Mutating a nanobody against a RelE/ParE family toxin

A tyrosine on a helix of the target, with both a ring and a hydroxyl to offer, is the landmark of this site. The target is a type II toxin-antitoxin system toxin of the RelE/ParE family, from Bacteroidota, and the binder is a nanobody. All structures and binding effects here come from prediction, not measurement.

Target sequence: MGAYKISKECEIDISEIYEYGIEKFGLKQAQEYLIGLHNLFQTLTENSGIGTDASEFYLTLKRFVYKSHMVFYLQSESGIFIVRTLSQKYGLRTSFDIIISKK

Starting binder: QVQLVESGGGLVQAGGSLRLSCAASGFTFSKSIFHWYRQAPGKEREWVAAIGPSASSTHYADSVKGRFTISRDNAKNTVYLQMNSLKPEDTAVYYCNVLVFDGGEAFPFYWGQGTQVTVSA

Here is the predicted structure of the unmutated complex.
């Protein structure tokens, strides 16, 4: 099985998701949300082709919906690289300044 | 490997204060979300406080609001729990816990081994 890595920007994204979740829905629901997100990242390492094309933002980028968020990732030699996890409330066009992830 | 080591527990009289420390290693401290939990004998482990990477992002259980303060020192890779106005019902083993998305197969939550706090009447 491969492993996933996450970008520094995605670390911040996840922290923001968790903190918002604690404030809005409480600790238990916020933790369950993050556990599900971790499980999705593992699923993507095993089945990286299930995402849809996101190359309008960066060549070879893929995306996959997780509940109220969109996970953006790249396939790598050792697994996958999670670039961002962004709220679906954001319009794709408002993200023209696409995040270039470190590999 | 993620390591968390709690310290600073002890015996204190009601109304007193203690400061717990959680020394962290094996991950990027400045980007991580930390929690304090506690477990009294015969009870389930309960959440006490959380701190995010941002300086103002702190959260508390209702039972400790106004008495406990969570803080962090990124230079020392250490999280603190300042406990004031302690009550006998605060008696518990206190655990540090961190959220780390490290790409592994385990859940992204890691625990320390705990430090005992005992508050006498």
């Amino acid at each position: 099985m491969g492993a996933y890595k996450i970008s520094k920007e995605c670390e911040i994204d996840i922290s923001e998701i968790y903190e918002y979740g604690i404030e809005k829905f409480g600790l238990k629901q916020a933790q369950e949300y993050l556990i599900g997100l971790h499980n999705l990242f593992q699923t993507l390492t095993e089945n990286s082709g299930i995402g849809t094309d996101a190359s309008e933002f960066y060549l070879t980028l893929k995306r996959f919906v997780y509940k109220s968020h969109m996970v953006f990732y790249l396939q790598s030699e050792s697994g996958i690289f999670i670039v961002r996890t962004l709220s679906q409330k954001y319009g794709l066009r408002t993200s023209f300044d696409i995040i270039i992830s470190k590999k | 490997q993620v390591q968390l080591v709690e310290s600073g527990g002890g015996l204190v009289q009601a109304g007193g204060s203690l400061r717990l420390s959680c020394a962290a290693s094996g991950f990027t401290f400045s980007k991580s979300i930390f929690h304090w939990y506690r477990q009294a004998p015969g009870k389930e482990r309960e959440w006490v406080a959380a701190i995010g990477p941002s300086a103002s992002s702190t959260h508390y259980a209702d039972s400790v609001k106004g008495r406990f303060t969570i803080s962090r020192d990124n230079a020392k890779n250490t999280v603190y729990l300042q406990m004031n106005s302690l009550k006998p019902e605060d008696t518990a083993v206190y655990y540090c816990n961190v959220l780390v998305f490290d790409g592994g197969e385990a859940f992204p939550f890691y625990w320390g081994q705990g430090t005992q706090v005992t508050v006498s009447a």

Numbering runs sequentially along each chain, without an antibody scheme. At the start, binder Ile33 and His35 in CDR1 meet that tyrosine, target Tyr18. CDR2 lies by target Ser15, Glu19 and Ile22, framework residues reach target Leu27 and Gln31, and CDR3 spans a helical face and the strand bearing target Tyr4. Each round mutates the incumbent, the best binder so far.

Round 1 makes Asp102Ser in CDR3, where the aspartate only grazes target Tyr4. The mutation is predicted to weaken the interaction and is dropped. The variant cannot be placed reliably on the target, which so marginal a contact does not explain.

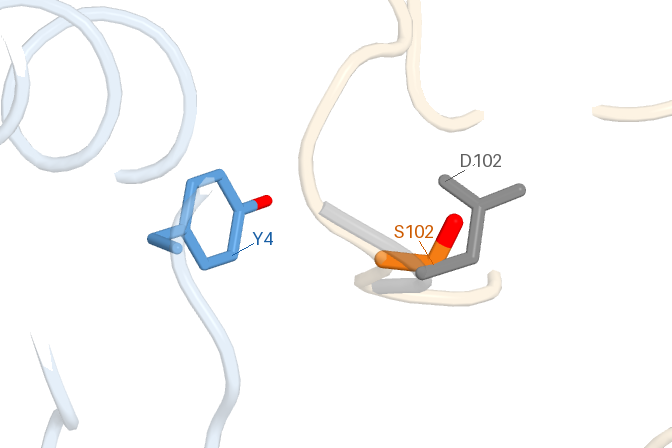
Asp102Ser beside target Tyr4, with the old side chain gray, the new one orange and target residues blue. Throughout, dashed lines are the polar contacts of just the one model drawn; the text counts only contacts that most of the models share.

Round 2 makes Ser57Glu/Phe101Tyr. Ser57 in CDR2 hydrogen-bonds to target Glu19, and Phe101 in CDR3 nestles among target Tyr4, Ile14, Leu34, His38 and Phe41. Against the incumbent, the computed outcome is strongly negative for binding, and both are dropped. No dependable pose emerges. A carboxylate facing Glu19 or a hydroxyl in a largely hydrophobic pocket could each be responsible.

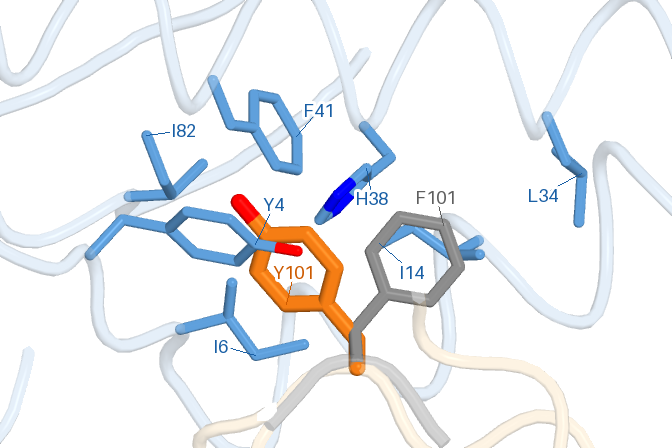
Phe101Tyr laid onto the earlier pose, among target Tyr4, Ile14, Leu34, His38 and Phe41.

Round 3 makes Gly103Met in CDR3, where the glycine brushes target Ala3, Tyr4 and Gln42. The mutation is predicted to be about neutral for binding, so the incumbent stays. Methionine finds no lasting partner. Binder Asp102 now leans on target Tyr4 and hydrogen-bonds to the backbone of target Ile6, but also nears the like charge of target Glu11, so gains and costs may cancel.

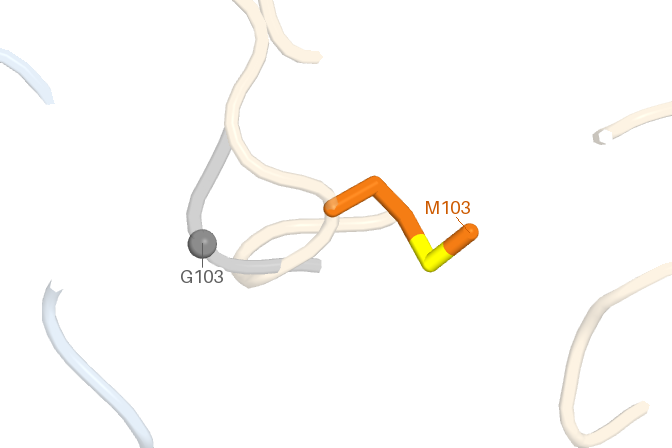
Gly103Met, with the old binder laid onto the new pose and no target residue near enough to draw.

Round 4 makes Phe101Ser alone, replacing the ring held between target Tyr4, Ile14, Leu34, His38 and Phe41. This is expected to weaken the interaction greatly and is discarded. The variant has no trustworthy pose, probably because a small polar side chain leaves the pocket empty.

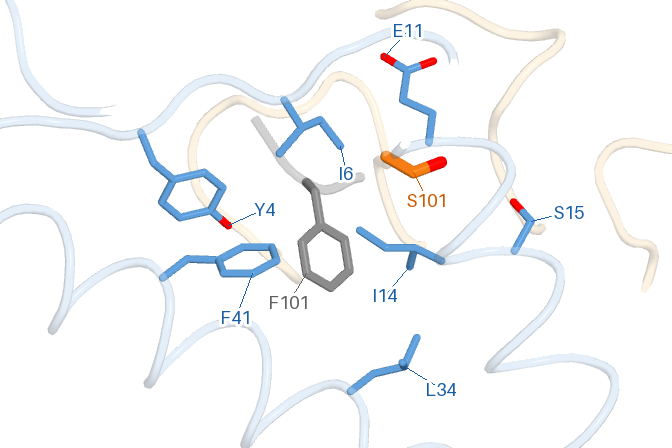
Phe101Ser laid onto the earlier pose, near target Tyr4, Ile14, Leu34 and Phe41.

Round 5 makes Lys31Arg in CDR1, where the lysine rests against target Glu11. The computed outcome is strongly positive for binding, and the variant becomes the incumbent. Arginine lies against target Lys8 and Glu11 and forms a salt bridge with the latter, while binder His59 gains a hydrogen bond to target Glu19. The charge is unchanged, so the advantage likely comes from the reach and broad hydrogen-bonding face of the guanidinium group.

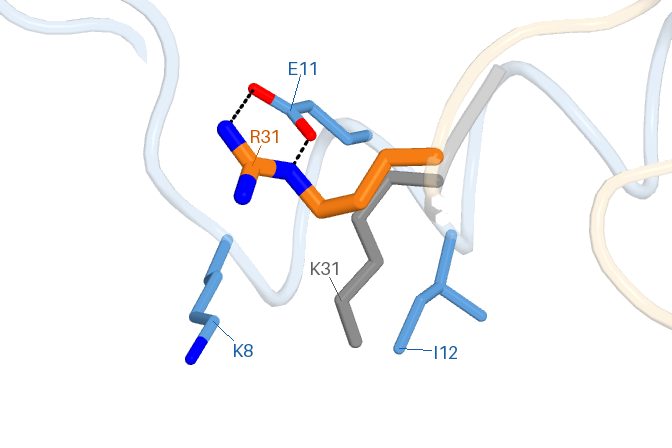
Lys31Arg with target Lys8, Glu11 and Ile12.

Round 6 makes Pro53Gln/Gly104Met. Pro53 in CDR2 sits against target Ser15, and the backbone of Gly104 in CDR3 hydrogen-bonds to target Gln42. The pair is predicted to be detrimental to binding and is dropped. The Gln53 backbone bonds to target Glu19, but Met104 has no stable contact. Binder Arg31 loses its packing with target Glu11, and binder His59 its bonds to target Glu19 and Glu23. Either mutation may have disturbed its loop.

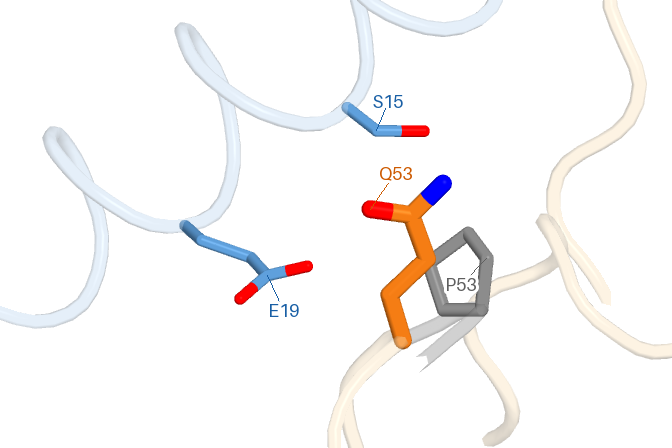
Pro53Gln with target Ser15 and Glu19.

Round 7 makes Ala55Gly/Asp102Arg, in CDR2 and CDR3. Neither old residue holds a consistent target contact in the incumbent. Together the mutations are predicted to strengthen the interaction, and both are carried forward. Gly55 remains unengaged, while the backbones of Arg102 and binder Gly103 hydrogen-bond to target Tyr4. Binder Ile33 and Pro108 pick up target Glu19 and Ile35, respectively, although the His59 bond to target Glu19 and a Phe101 contact with target Ile6 lapse. CDR3 may sit better along the strand, but neither mutation can be credited alone.

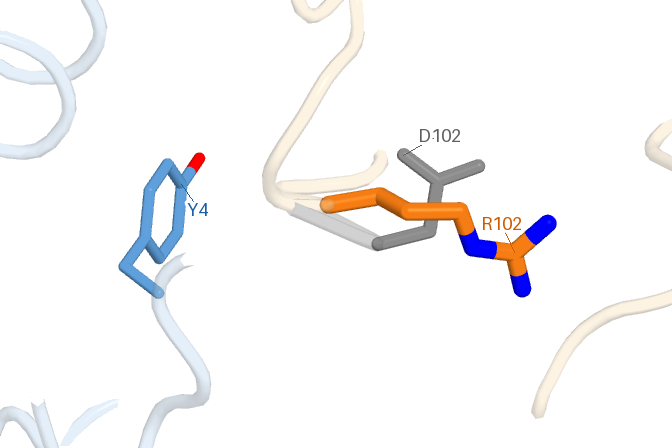
Asp102Arg beside target Tyr4.

Round 8 makes Gly104Ser/Glu105Gln in CDR3. Both old residues hydrogen-bond through their backbones, Gly104 to target Gln42 and Glu105 to target His38 and Gln42. The modelled outcome is negative for binding, and the incumbent stays. Gln105 keeps its bonds, but Ser104 disengages and binder Gly103 lets go of target Tyr4. That points toward position 104 without isolating it.

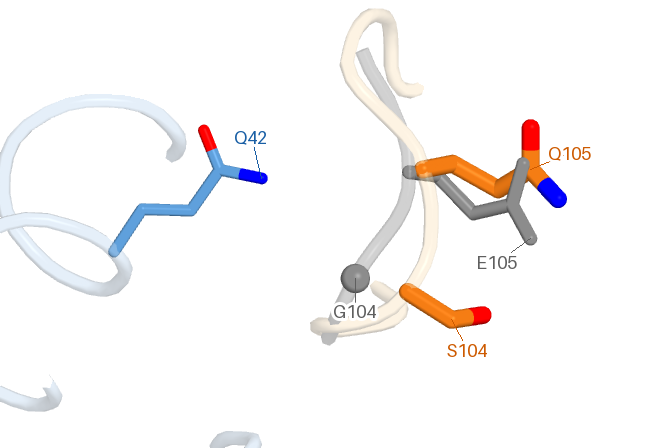
Gly104Ser/Glu105Gln near target Gln42.

Round 9 makes Gly103Asp, at a glycine now bonded backbone to backbone with target Tyr4. The mutation is predicted to be detrimental to binding and is not kept. Aspartate contacts target Ala3 and Tyr4 and hydrogen-bonds to the Tyr4 backbone, but binder Gly104 loses target Gln42. Methionine was tolerated here in an earlier incumbent, so the cost may lie in the charge or in the loop's newer arrangement.

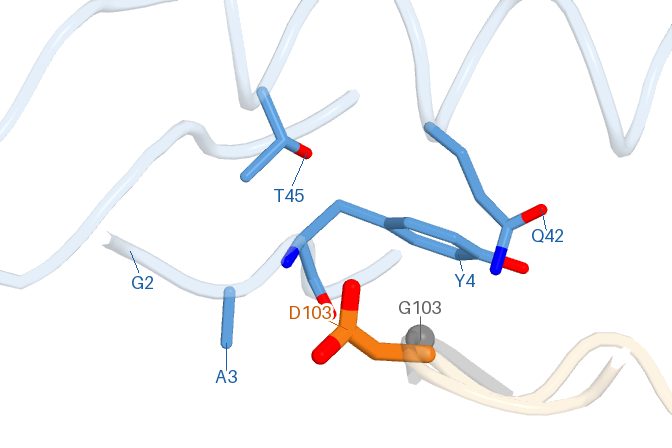
Gly103Asp with target Ala3, Tyr4 and Gln42.

Round 10 makes Phe101Leu/Phe109Leu in CDR3. Phe101 fills its pocket, which now includes target Leu37, and Phe109 lies against target Tyr18, Gln31 and Ile35. The pair is expected to weaken the interaction sharply and is dropped. Leu101 retains only target Ile14, and Leu109 scarcely reaches target Gln31. Binder Ile33 also loses target Glu19, and binder Gly104 loses target Gln42. Leucine is hydrophobic but seems too small to replace one or both rings.

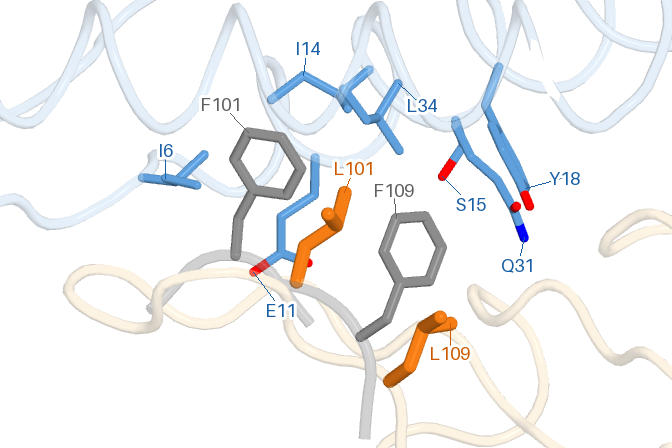
Phe101Leu/Phe109Leu with target Ile14, Tyr18, Gln31 and Leu34.

Round 11 makes Pro108Arg in CDR3, where the proline rests on target Ile35 and His38. The computed outcome is strongly negative for binding, so proline stays. Arginine makes no persistent contact and the pose moves. Binder Phe101 trades target Tyr4 and Leu34 for Glu11, binder Ala106 and Phe107 find new partners, and binder Arg31 loses its packing with target Glu11. Proline probably supplies both a compact nonpolar surface and a constraint on loop shape.

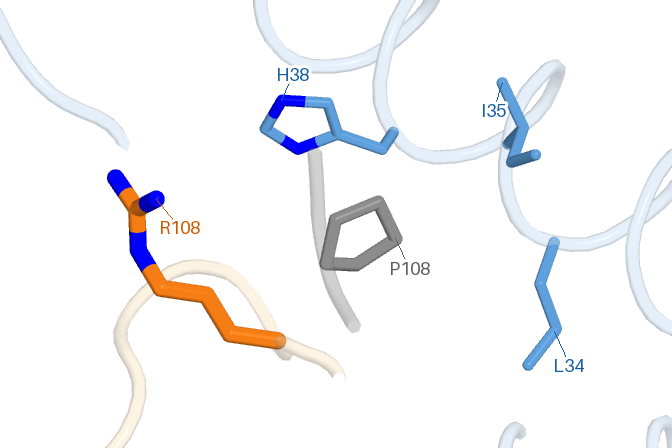
Pro108Arg with target Leu34, Ile35 and His38.

Round 12 makes Gly104Ala, adding a methyl group where the backbone bonds to target Gln42. This is predicted to be highly detrimental to binding and is discarded. Alanine only skims Gln42, binder Gly103 loses its bond to target Tyr4, and binder Pro108 leaves target Ile35. The loop likely needs a backbone conformation, or a close approach, that only glycine allows.

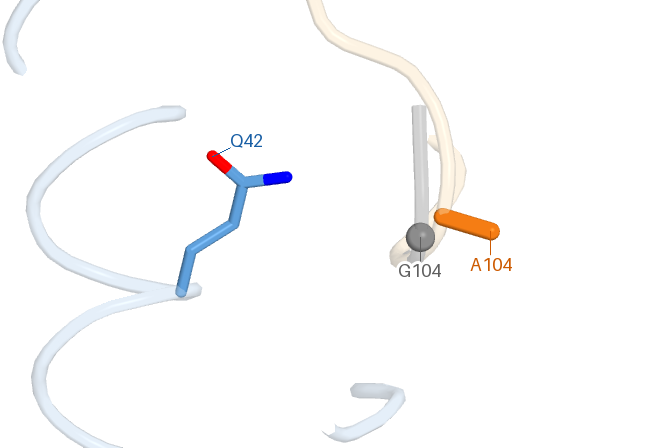
Gly104Ala beside target Gln42.

Round 13 makes Ile33Phe in CDR1, where isoleucine touches target Ser15, Tyr18 and Glu19. The mutation is predicted to strengthen the interaction and joins the incumbent. The ring settles against target Tyr18 and Ile22, and binder His59 regains its bond to target Glu19, though binder Phe109 loses Tyr18. An aromatic face plausibly suits this nonpolar patch better than a branched side chain does.

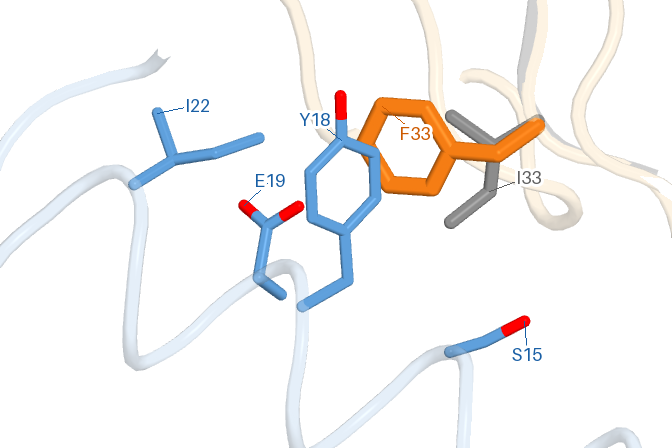
Ile33Phe with target Ser15, Tyr18, Glu19 and Ile22.

Round 14 makes Phe101His, exchanging the ring enclosed by target Tyr4, Ile14, Leu34, Leu37, His38 and Phe41. The modelled outcome is strongly negative for binding, and phenylalanine stays. Histidine touches only target Ile6 and Ile14. Aromaticity alone seems insufficient, with the pocket preferring a larger, nonpolar ring.

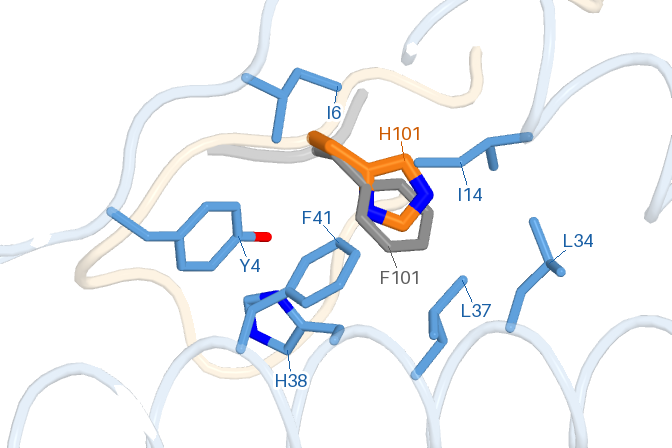
Phe101His among target Tyr4, Ile6, Ile14, Leu34, Leu37, His38 and Phe41.

Round 15 makes Arg102Phe/Phe109Asn. The Arg102 backbone bonds to target Tyr4, and Phe109 covers target Gln31 and Ile35. The pair is predicted to be very detrimental to binding and is dropped. Phe102 merely grazes Tyr4, and Asn109 holds no contact. Binder Phe33 slips from target Ile22 to Ser15, and binder Ser57 gains packing with target Glu19, while binder Arg31 loses target Lys8 and binder His59 its bond to Glu19. Both mutated positions give up contacts, so either could carry the cost.

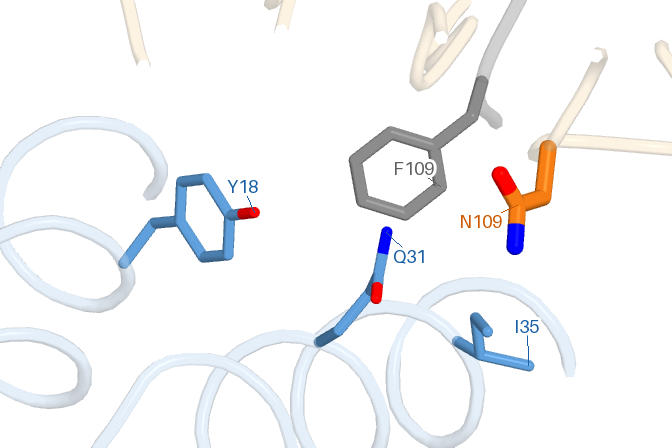
Phe109Asn with target Tyr18, Gln31 and Ile35.

Round 16 makes Gly104Ser/Pro108Glu, replacing the glycine bonded to target Gln42 and the proline lying on target Ile35 and His38. This is expected to weaken the interaction greatly and is not kept. The pose shifts, leaving Ser104 faintly touching target Ala3, Tyr4 and Lys5, and Glu108 without a partner. Binder Phe101 moves from target Tyr4 toward Glu11, and binder Phe107 meets target Ile14 and His38. The resemblance to round 11 suggests that losing proline matters whichever charge replaces it, though Gly104Ser may contribute.

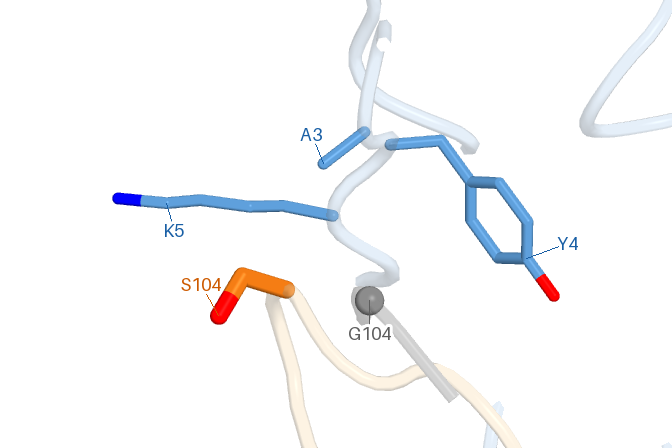
Gly104Ser near target Ala3, Tyr4 and Lys5, with the old binder laid onto the new pose.

The best design overall is the round 13 variant, Lys31Arg/Ile33Phe/Ala55Gly/Asp102Arg. It is predicted to bind far better than the start, with a confidently modelled interface.

Final binder: QVQLVESGGGLVQAGGSLRLSCAASGFTFSRSFFHWYRQAPGKEREWVAAIGPSGSSTHYADSVKGRFTISRDNAKNTVYLQMNSLKPEDTAVYYCNVLVFRGGEAFPFYWGQGTQVTVSA

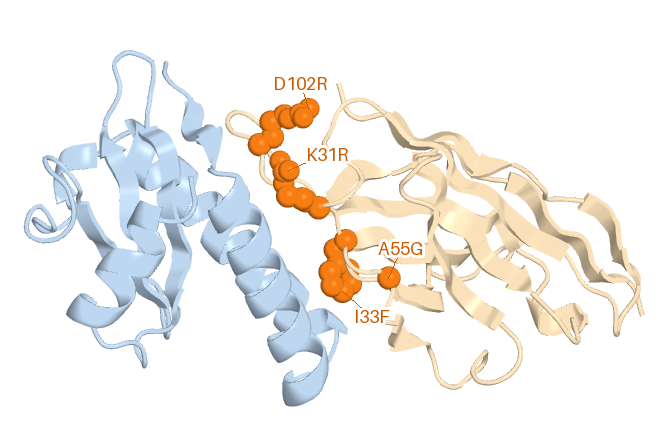
The final complex, with the target pale blue, the binder pale orange and the side chains that differ from the start as orange spheres.

Against this target, the predictions favor phenylalanine at binder position 101, filling the pocket between the Tyr4 strand and the helical residues Ile14, Leu34, Leu37, His38 and Phe41. In CDR1 they favor arginine at 31, paired with target Glu11, and phenylalanine at 33, against target Tyr18 and Ile22. CDR3 fares best with its backbone bonded to target Tyr4, His38 and Gln42, with glycine at 104 and proline at 108. Arg102 and Gly55 are supported only as a pair, and Phe109, on target Gln31 and Ile35, only by double mutants that replace it. Binder His35, Tyr37, Trp47, His59 and Leu99 also line the interface but are untested.

The predictions argue against smaller or more polar residues at 101, any side chain at 104, aspartate at 103, serine at 102 and a charged replacement for Pro108. A new local contact is worth little if it costs CDR3 its backbone hydrogen bonds.